The target is a bacterial ChsH2 C-terminal OB-fold domain-containing protein. The site spans several of its strands and the neighbouring loops and helices.

Target sequence: MSASGPQSQTSPGGAGVLTAPYTLEYTYRRSTGPLIGRFLAGLQEGRILGVRTRGGEVLVPPPEYAPGTGEALGELVEVAPTGVVTTWAWVREPRSRDPLSHPFAWALVRLDGATSGMLHVVDAGQPEEMSTGMRVRVRWREAREGSIRDIACFEPCEATP

The starting design is a 63-residue minibinder: GYTIRIEESGPNEYDIEVREGDRTTTYDFVNIDADSSAANMTLAELIKIALALAEAEFYFGDR

Folding the sequences together gives this model.
Amino acid sequence: MSASGPQSQTSPGGAGVLTAPYTLEYTYRRSTGPLIGRFLAGLQEGRILGVRTRGGEVLVPPPEYAPGTGEALGELVEVAPTGVVTTWAWVREPRSRDPLSHPFAWALVRLDGATSGMLHVVDAGQPEEMSTGMRVRVRWREAREGSIRDIACFEPCEATP
Amino acid sequence: GYTIRIEESGPNEYDIEVREGDRTTTYDFVNIDADSSAANMTLAELIKIALALAEAEFYFGDR
């Protein structure tokens, strides 16, 4: 594994603003196999599946092997289509390949019943409507095909009634 | 596997590049705190999102 250390420098003309180029390179093993296939098929049916580990974690999307231990996984469980935002970043100018064509947030969403966060977009309208811990719900695509895009986006939802 | 690069593209703006072989997917985004603070996205938050994007390349990338 090769990594460049972070660099930090003060921007000219921006007193108190720290800008630094970050280059971080990691090699990741792509998750493939039957569990991800079941997850995608579940999305087509409007269901979100995770996998339970021996330690009691529920991972979404489901990896084939437990992180850290390498335990082969197989106990699929359904999680709720609602959850909380744990981390987010606003996209001001969407690219053509982005899931939405208007501004949105990339977010890690921890669905109710899961211990891990799932990456997707939140359609909050304005960045001021985003906050860590906010509740969101799935907006499903009407015509689903067994892909992550079957979730059209997440949207803010009110606290439990 | 995937290679992830995070590059600052402007004030409070970051490009994340996810690469597998000769295929490349890029994302740009900015972290905007909802209160009046001018805080930049932390390196830890950038790394969490970059790792999630690398894992999601299977789903969002060229698919």

All structures and effects on binding here are computed estimates, not measurements. Each variant is made from, and compared with, the best design up to that point, called the template.

## Variant 1

Entry for Tyr59Val. Predicted outcome: loss of affinity. The replacement shrinks a side chain in the binder's helix, but neither version settles into a reliable position on the target, so contacts offer no explanation. The starting design remains the template.

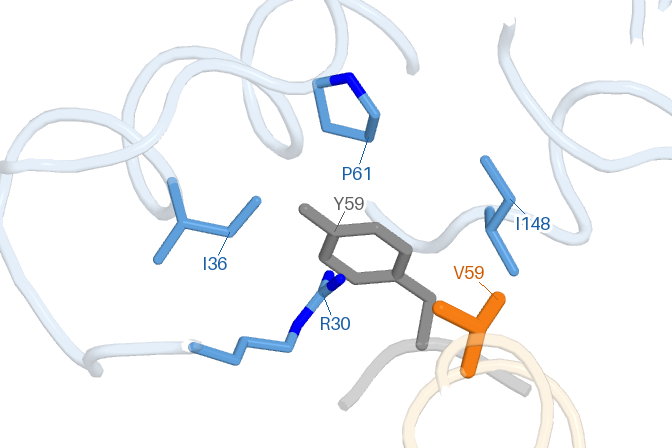
Tyr59Val near target Arg30, Ile36, Pro61 and Ile148, with the old side chain gray, the new one orange and target residues blue. These views use one predicted model apiece and draw its polar contacts as dashes; only those that persist from model to model count as bonds in the text.

## Variant 2

If Ala56Tyr/Gly61Asp is applied, predicted binding goes up sharply. The binder now docks in a defined way. Its helix lays Tyr56 against target Trp106, Leu119, His120 and Ile148, while Asp61, in the following loop, touches target Ile148 and forms a salt bridge with Arg149. A buried ring and a complementary charge plausibly anchor the helix, though their shares cannot be separated. This becomes the template.

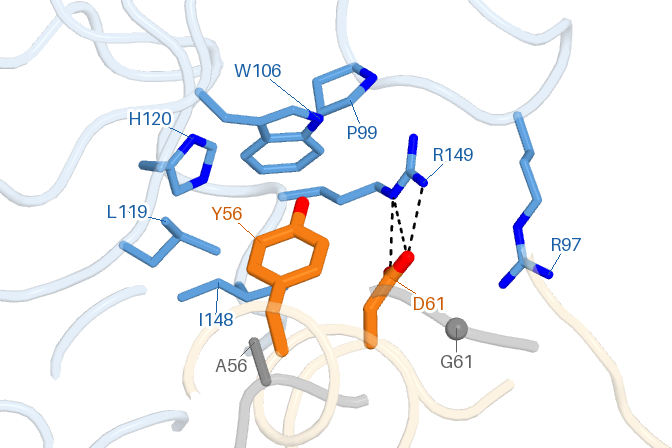
Ala56Tyr/Gly61Asp with target Trp106, Leu119, His120, Ile148 and Arg149.

## Variant 3

With Thr3Arg/Lys48Leu/Leu53Ile/Glu57Gln installed, the design is predicted to be a far inferior binder, and its docking becomes uncertain again. In the template's helix, Leu53 rests on target Trp106 and Leu119, Glu57 pairs with target Arg95 and Arg97, and Lys48 grazes target Leu108. Binder strand residue Thr3 meets target Glu25. Neutralizing Glu57 and reshaping Leu53 are plausible causes, but neither is isolated. The template stays.

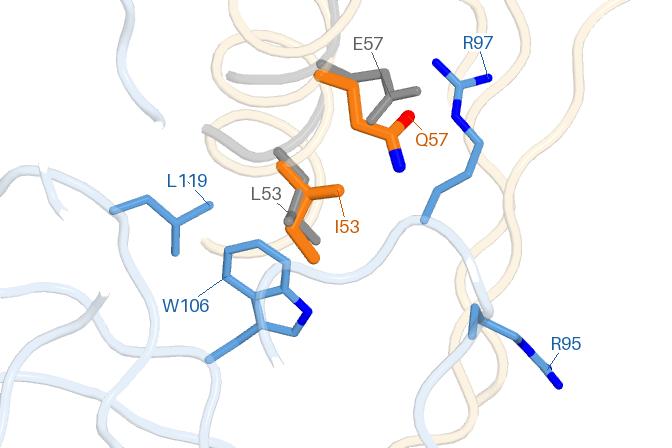
Leu53Ile/Glu57Gln with target Arg95, Arg97, Trp106 and Leu119.

## Variant 4

Glu7His/Glu8Arg/Leu51Lys is set against the template, and its predicted binding is superior. Both glutamates, in the binder's first strand, only brush the target. Now His7 hydrogen-bonds to target Thr23 and the Tyr22 backbone, and Arg8 pairs its own backbone with that of Tyr22. Binder Lys51 meets target Tyr28, as the leucine did. Longer strand pairing may explain the gain, and all three replacements are kept.

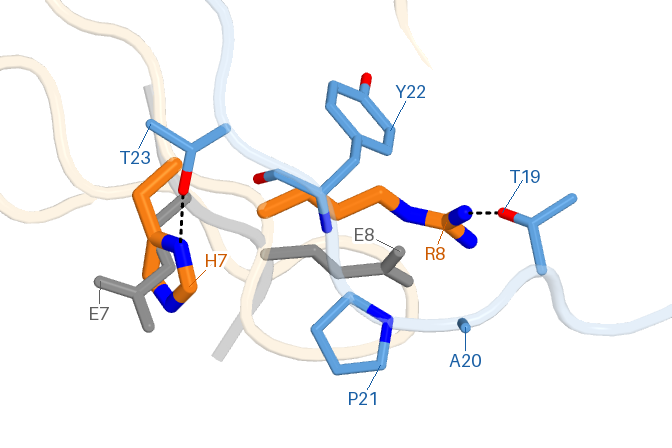
Glu7His/Glu8Arg with target Pro21, Tyr22 and Thr23.

## Variant 5

Entry for Ile4Leu/Arg63Glu. Predicted outcome: loss of affinity. Binder Leu4 keeps the backbone pairing with target Tyr26 and the contact with Tyr28, and the binder's last residue has no lasting contact in either form. Elsewhere, binder Phe60 leaves target Arg30. The contacts explain little, although leucine generally suits strands less well than β-branched isoleucine. Neither replacement is kept.

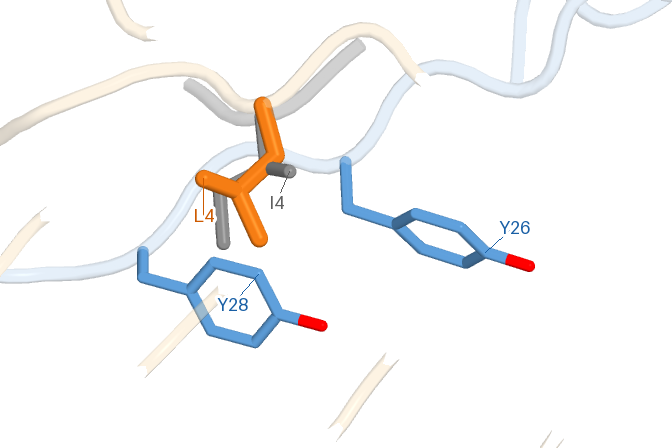
Ile4Leu with target Tyr26 and Tyr28.

## Variant 6

If Arg8Glu/Thr25Tyr/Lys51Gln/Tyr59Val is applied, binding is expected to go up. Binder Gln51 adds a hydrogen bond to target Tyr26 while retaining Tyr28. In the binder's third strand, Tyr25 lies against target Arg97, where threonine bonded to Arg95. Binder Val59 keeps target Arg30 and trades Thr32 for hydrophobic Ile36, and Glu8 preserves the strand pairing. Val59, unfavourable in the undocked start, thus belongs to the new template, though its own contribution is unknown.

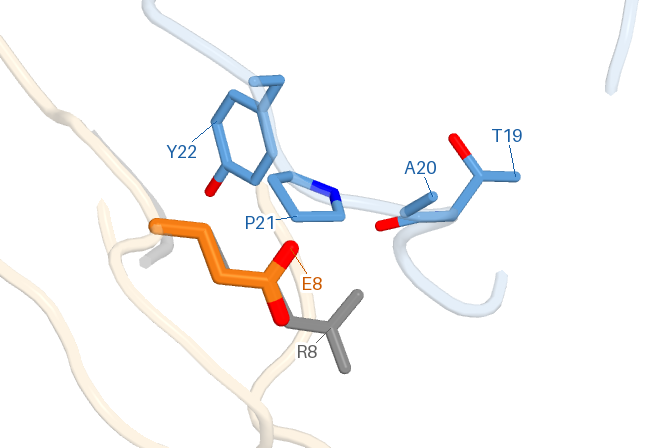
Arg8Glu with target Pro21 and Tyr22.

## Variant 7

With Glu8Arg installed, the design is modelled as an equivalent binder. Either residue leans on target Tyr22 and pairs with its backbone. Charge appears to matter little here, which suggests that the gains in variants 4 and 6 came from the other replacements. The template keeps Glu8.

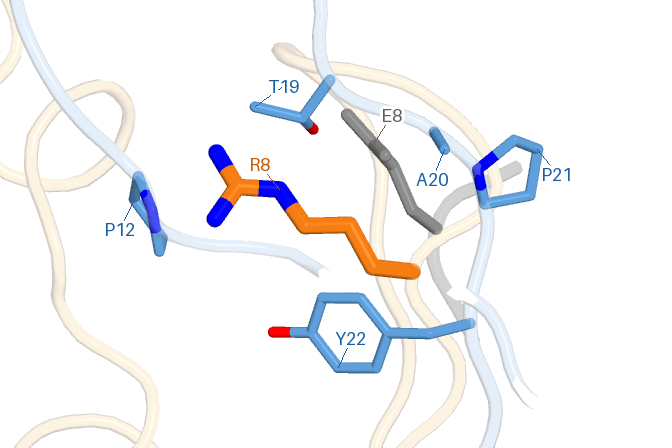
Glu8Arg with target Ala20, Pro21 and Tyr22.

## Variant 8

Tyr2Val/Ala54Leu/Phe60Tyr is compared with the template, and its predicted binding is far inferior. Binder Val2 keeps the backbone pairing with target Tyr28 but loses the side-chain contact, while binder Leu54 newly reaches that ring. Binder Tyr60 stays among target Ile36, Phe39, Pro61 and Ile148, but loses Leu40 and a backbone hydrogen bond to Ile148. A hydroxyl may fit this greasy pocket poorly, though any of the replacements could be responsible. All are dropped.

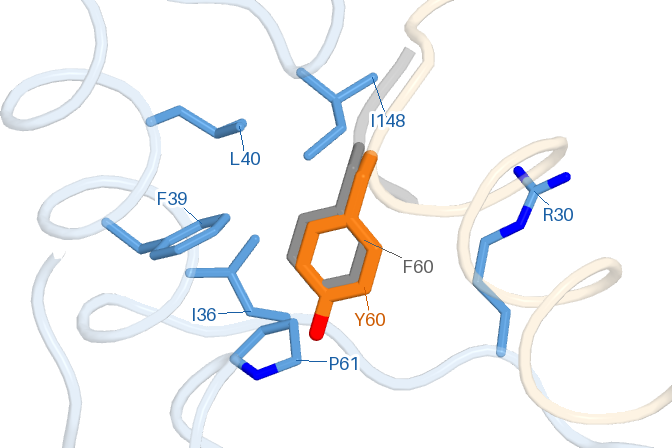
Phe60Tyr with target Ile36, Phe39, Leu40, Pro61 and Ile148.

## Variant 9

Entry for Ile4Val/Thr26Ser. Predicted outcome: essentially no change in affinity. Binder Val4 remains paired with target Tyr26 and also touches Tyr28, consistent with a β-branched residue suiting this strand. Binder Ser26 keeps a backbone hydrogen bond to target Arg95 but loses threonine's side-chain bond, at no evident cost. The template stays.

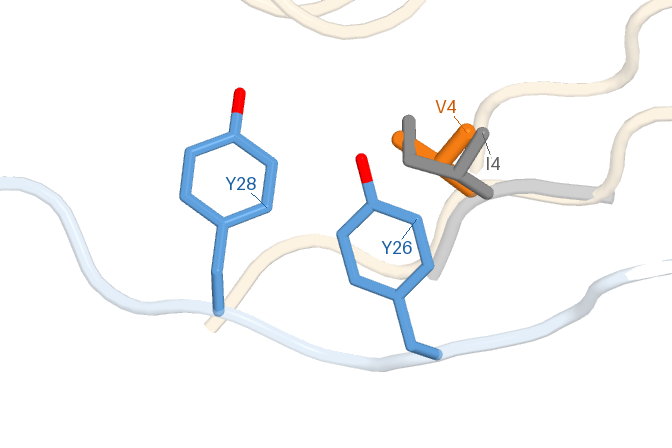
Ile4Val with target Tyr26 and Tyr28.

## Variant 10

If Tyr27His is applied, predicted binding goes up. Both rings, on the binder's third strand, rest against target Trp106. The differences lie elsewhere: binder Glu57 regains a salt bridge to target Arg95, and binder Ala34 and Met41 meet target Glu128 and Thr87, while binder Phe29 leaves target Trp106 and binder Tyr56 leaves target His120. The smaller ring may let the binder seat better. His27 enters the template.

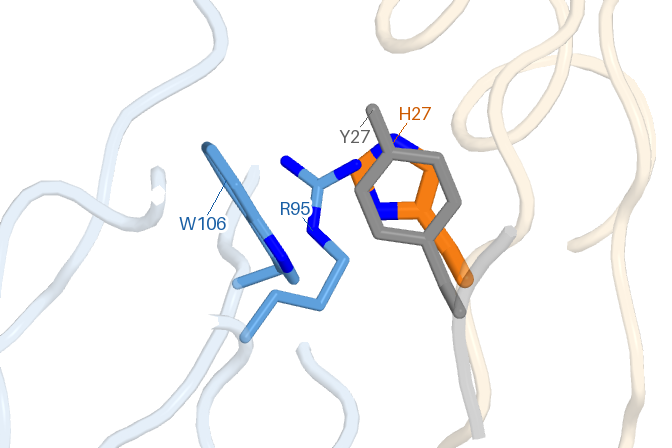
Tyr27His with target Arg95 and Trp106.

## Variant 11

With Val30Tyr installed, the design is predicted to be an inferior binder. Like valine, this third-strand tyrosine pairs with the backbone of target Trp90 and touches Arg92. Binder Glu8 and Ala34 lose target Pro21 and Glu128, respectively, so the ring may slightly disturb the seating in this template. Val30 stays.

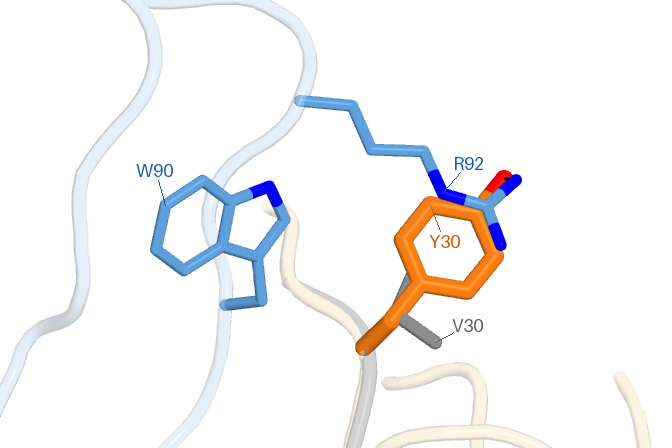
Val30Tyr with target Trp90 and Arg92.

## Variant 12

His7Glu/Val30Tyr/Ala52Gly is set against the template, and its computed binding is inferior. Binder Glu7 loses histidine's hydrogen bond to target Thr23, and Tyr30 repeats valine's contacts. Binder Gly52 gives up most of alanine's contact with target Leu119 and may also loosen the helix. Since Val30Tyr is unfavourable alone, the cost of the other two is unclear. None is kept.

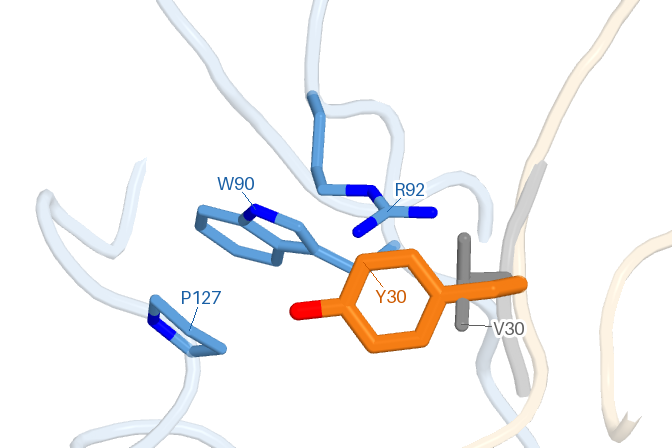
Val30Tyr with target Trp90, Arg92 and Pro127.

## Variant 13

Entry for His7Glu/Pro11Asn/Thr26Arg/Phe60Leu. Predicted outcome: loss of affinity. Binder Glu7 again forfeits the bond to target Thr23, and binder Leu60 stays in its pocket but loses target Pro61. Binder loop position 11 remains away from the target, and position 26 only grazes target Arg95 either way, although arginine brings a like charge close. The recurring loss at position 7 is suggestive but not isolated. The template stays.

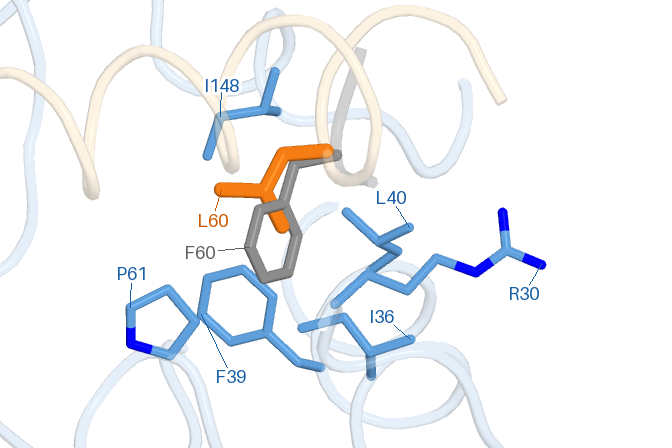
Phe60Leu with target Ile36, Phe39, Pro61 and Ile148.

## Variant 14

If Phe29Ile/Val30Tyr is applied, binding is expected to go up. Binder Ile29 keeps target Ala89 but releases Val91, and Tyr30 retains target Trp90 and Arg92. In the binder's helix, Glu45 gains target Thr87, and Ile49 moves from target Trp106 and Leu119 to Thr87 and Leu108. Val30Tyr alone lowers predicted binding on this same template, so Ile29 makes the difference, by itself or together with Tyr30, perhaps by letting the helix resettle. Both are carried forward.

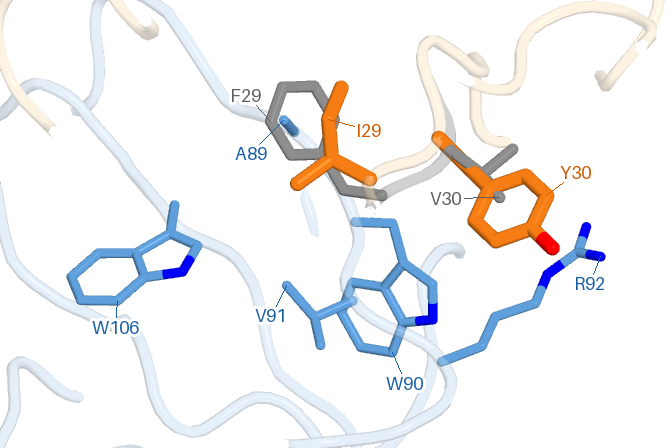
Phe29Ile/Val30Tyr with target Ala89, Trp90, Val91 and Arg92.

## Variant 15

With Glu8Arg/Phe60Leu installed, the design is modelled as an equivalent binder. Binder Arg8 adds hydrogen bonds to the backbone of target Thr19 and Ala20, without evident benefit. Binder Leu60 matches phenylalanine's contacts with target Ile36, Phe39, Pro61 and Ile148, so the pocket seems not to require a ring. The template stays.

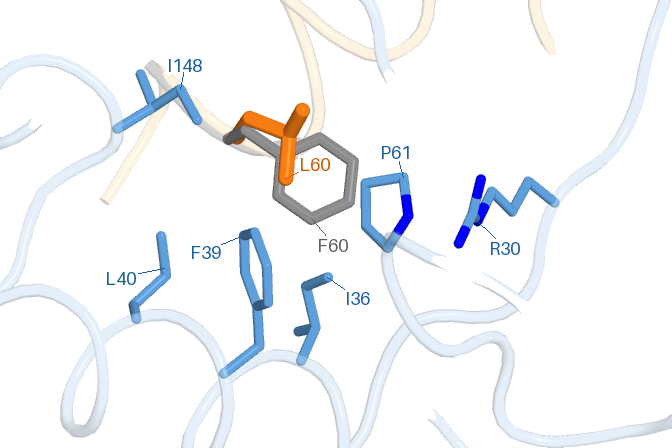
Phe60Leu in the pocket of target Ile36, Phe39, Pro61 and Ile148.

## Variant 16

Glu45Asp is compared with the template, and its predicted binding is indistinguishable. The shorter acid on the binder's helix still reaches target Thr87, so side-chain length appears unimportant here. Glu45 stays.

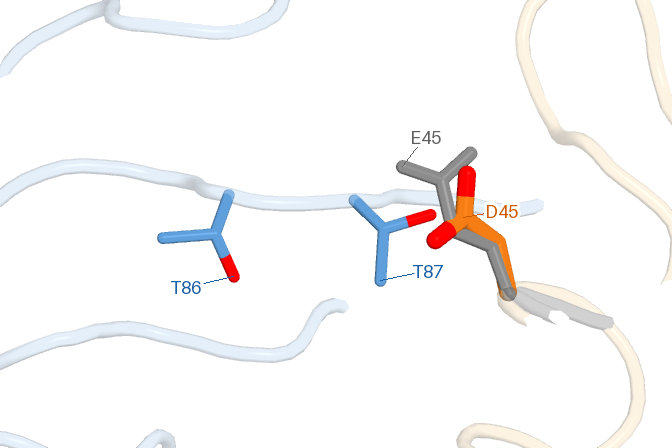
Glu45Asp with target Thr86 and Thr87.

## Variant 17

Entry for Tyr25Trp/Val59Ala. Predicted outcome: large loss of affinity. Binder Trp25 still lies against target Arg97, but Ala59 no longer reaches target Ile36. The whole binder shifts, and its loop residues Asn40 and Met41 lose target Trp88 and Thr87. The bulkier ring, the lost hydrophobic contact or both could drive the move. Neither replacement is kept.

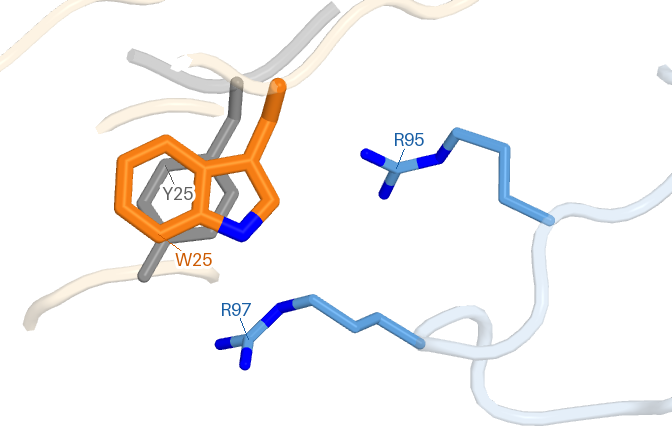
Tyr25Trp with target Arg95 and Arg97.

## Variant 18

If Tyr25Ile/Tyr30Ser/Ile47Val/Phe60Leu is applied, predicted binding stays about flat. Binder Ile25 gives up target Arg97 and only brushes Arg95. Binder Ser30 keeps the backbone pairing with target Trp90 and hydrogen-bonds to Arg92, which also gains a salt bridge from binder Glu13. Binder Val47 still meets target Leu24, and Leu60 holds its pocket. Rings at binder positions 25 and 30 seem dispensable, though gains and losses may cancel. The template stays.

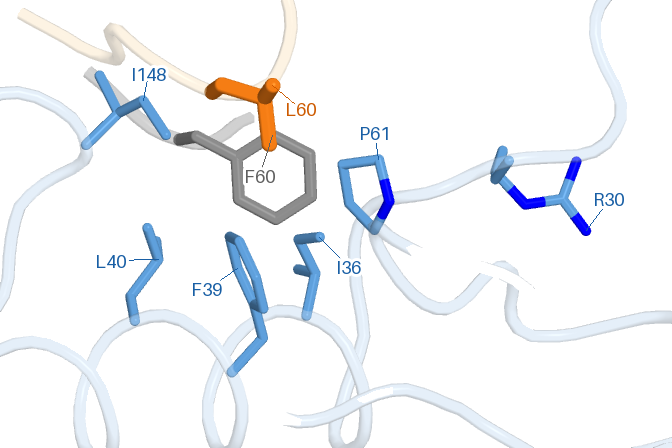
Phe60Leu beside target Ile36, Phe39, Pro61 and Ile148.

## The final design

Variant 14 is the best overall, with a confidently modelled interface and far better predicted binding than the start. It carries Glu7His/Thr25Tyr/Tyr27His/Phe29Ile/Val30Tyr/Leu51Gln/Ala56Tyr/Tyr59Val/Gly61Asp.

Final sequence: GYTIRIHESGPNEYDIEVREGDRTYTHDIYNIDADSSAANMTLAELIKIAQALAEYEFVFDDR

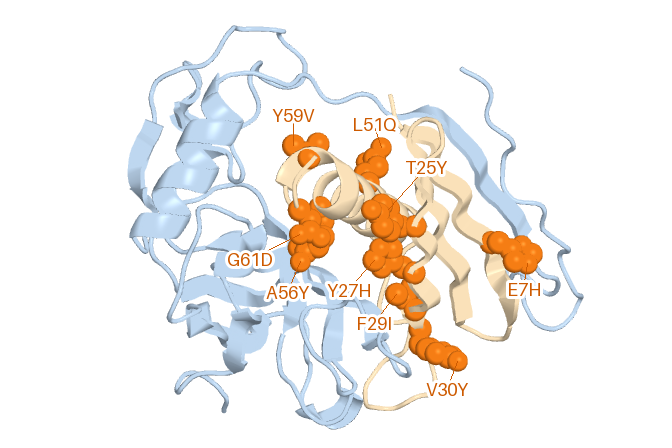
The final complex, with the target pale blue, the binder pale orange and side chains that differ from the start as orange spheres.

## What the predictions favor

The predictions favor a binder whose first strand pairs with target Tyr22 to Tyr28. Along that strand, they favor Tyr2, isoleucine or valine at position 4, and His7 to bond with target Thr23, while position 8 accepts either charge. The binder's third strand pairs with target Trp90 and does best with His27 against target Trp106 and Ile29 against Ala89.

On the binder's helix, the favored pattern is Leu53 and Tyr56 over target Trp106, Val59 against target Ile36, and phenylalanine or leucine at position 60 in the pocket around target Phe39 and Ile148. Binder Gln51 lies against target Tyr26 and Tyr28, and the acids Glu57 and Asp61 complement target Arg95, Arg97 and Arg149.

Changes to avoid in the binder include neutralizing Glu57, adding a hydroxyl to Phe60, trimming Tyr2, Ala52 or Val59, and introducing Glu7 or Trp25, although each is seen only alongside other replacements. Tyr30 next to Phe29 also lowers predicted affinity, so these neighbours are best chosen together.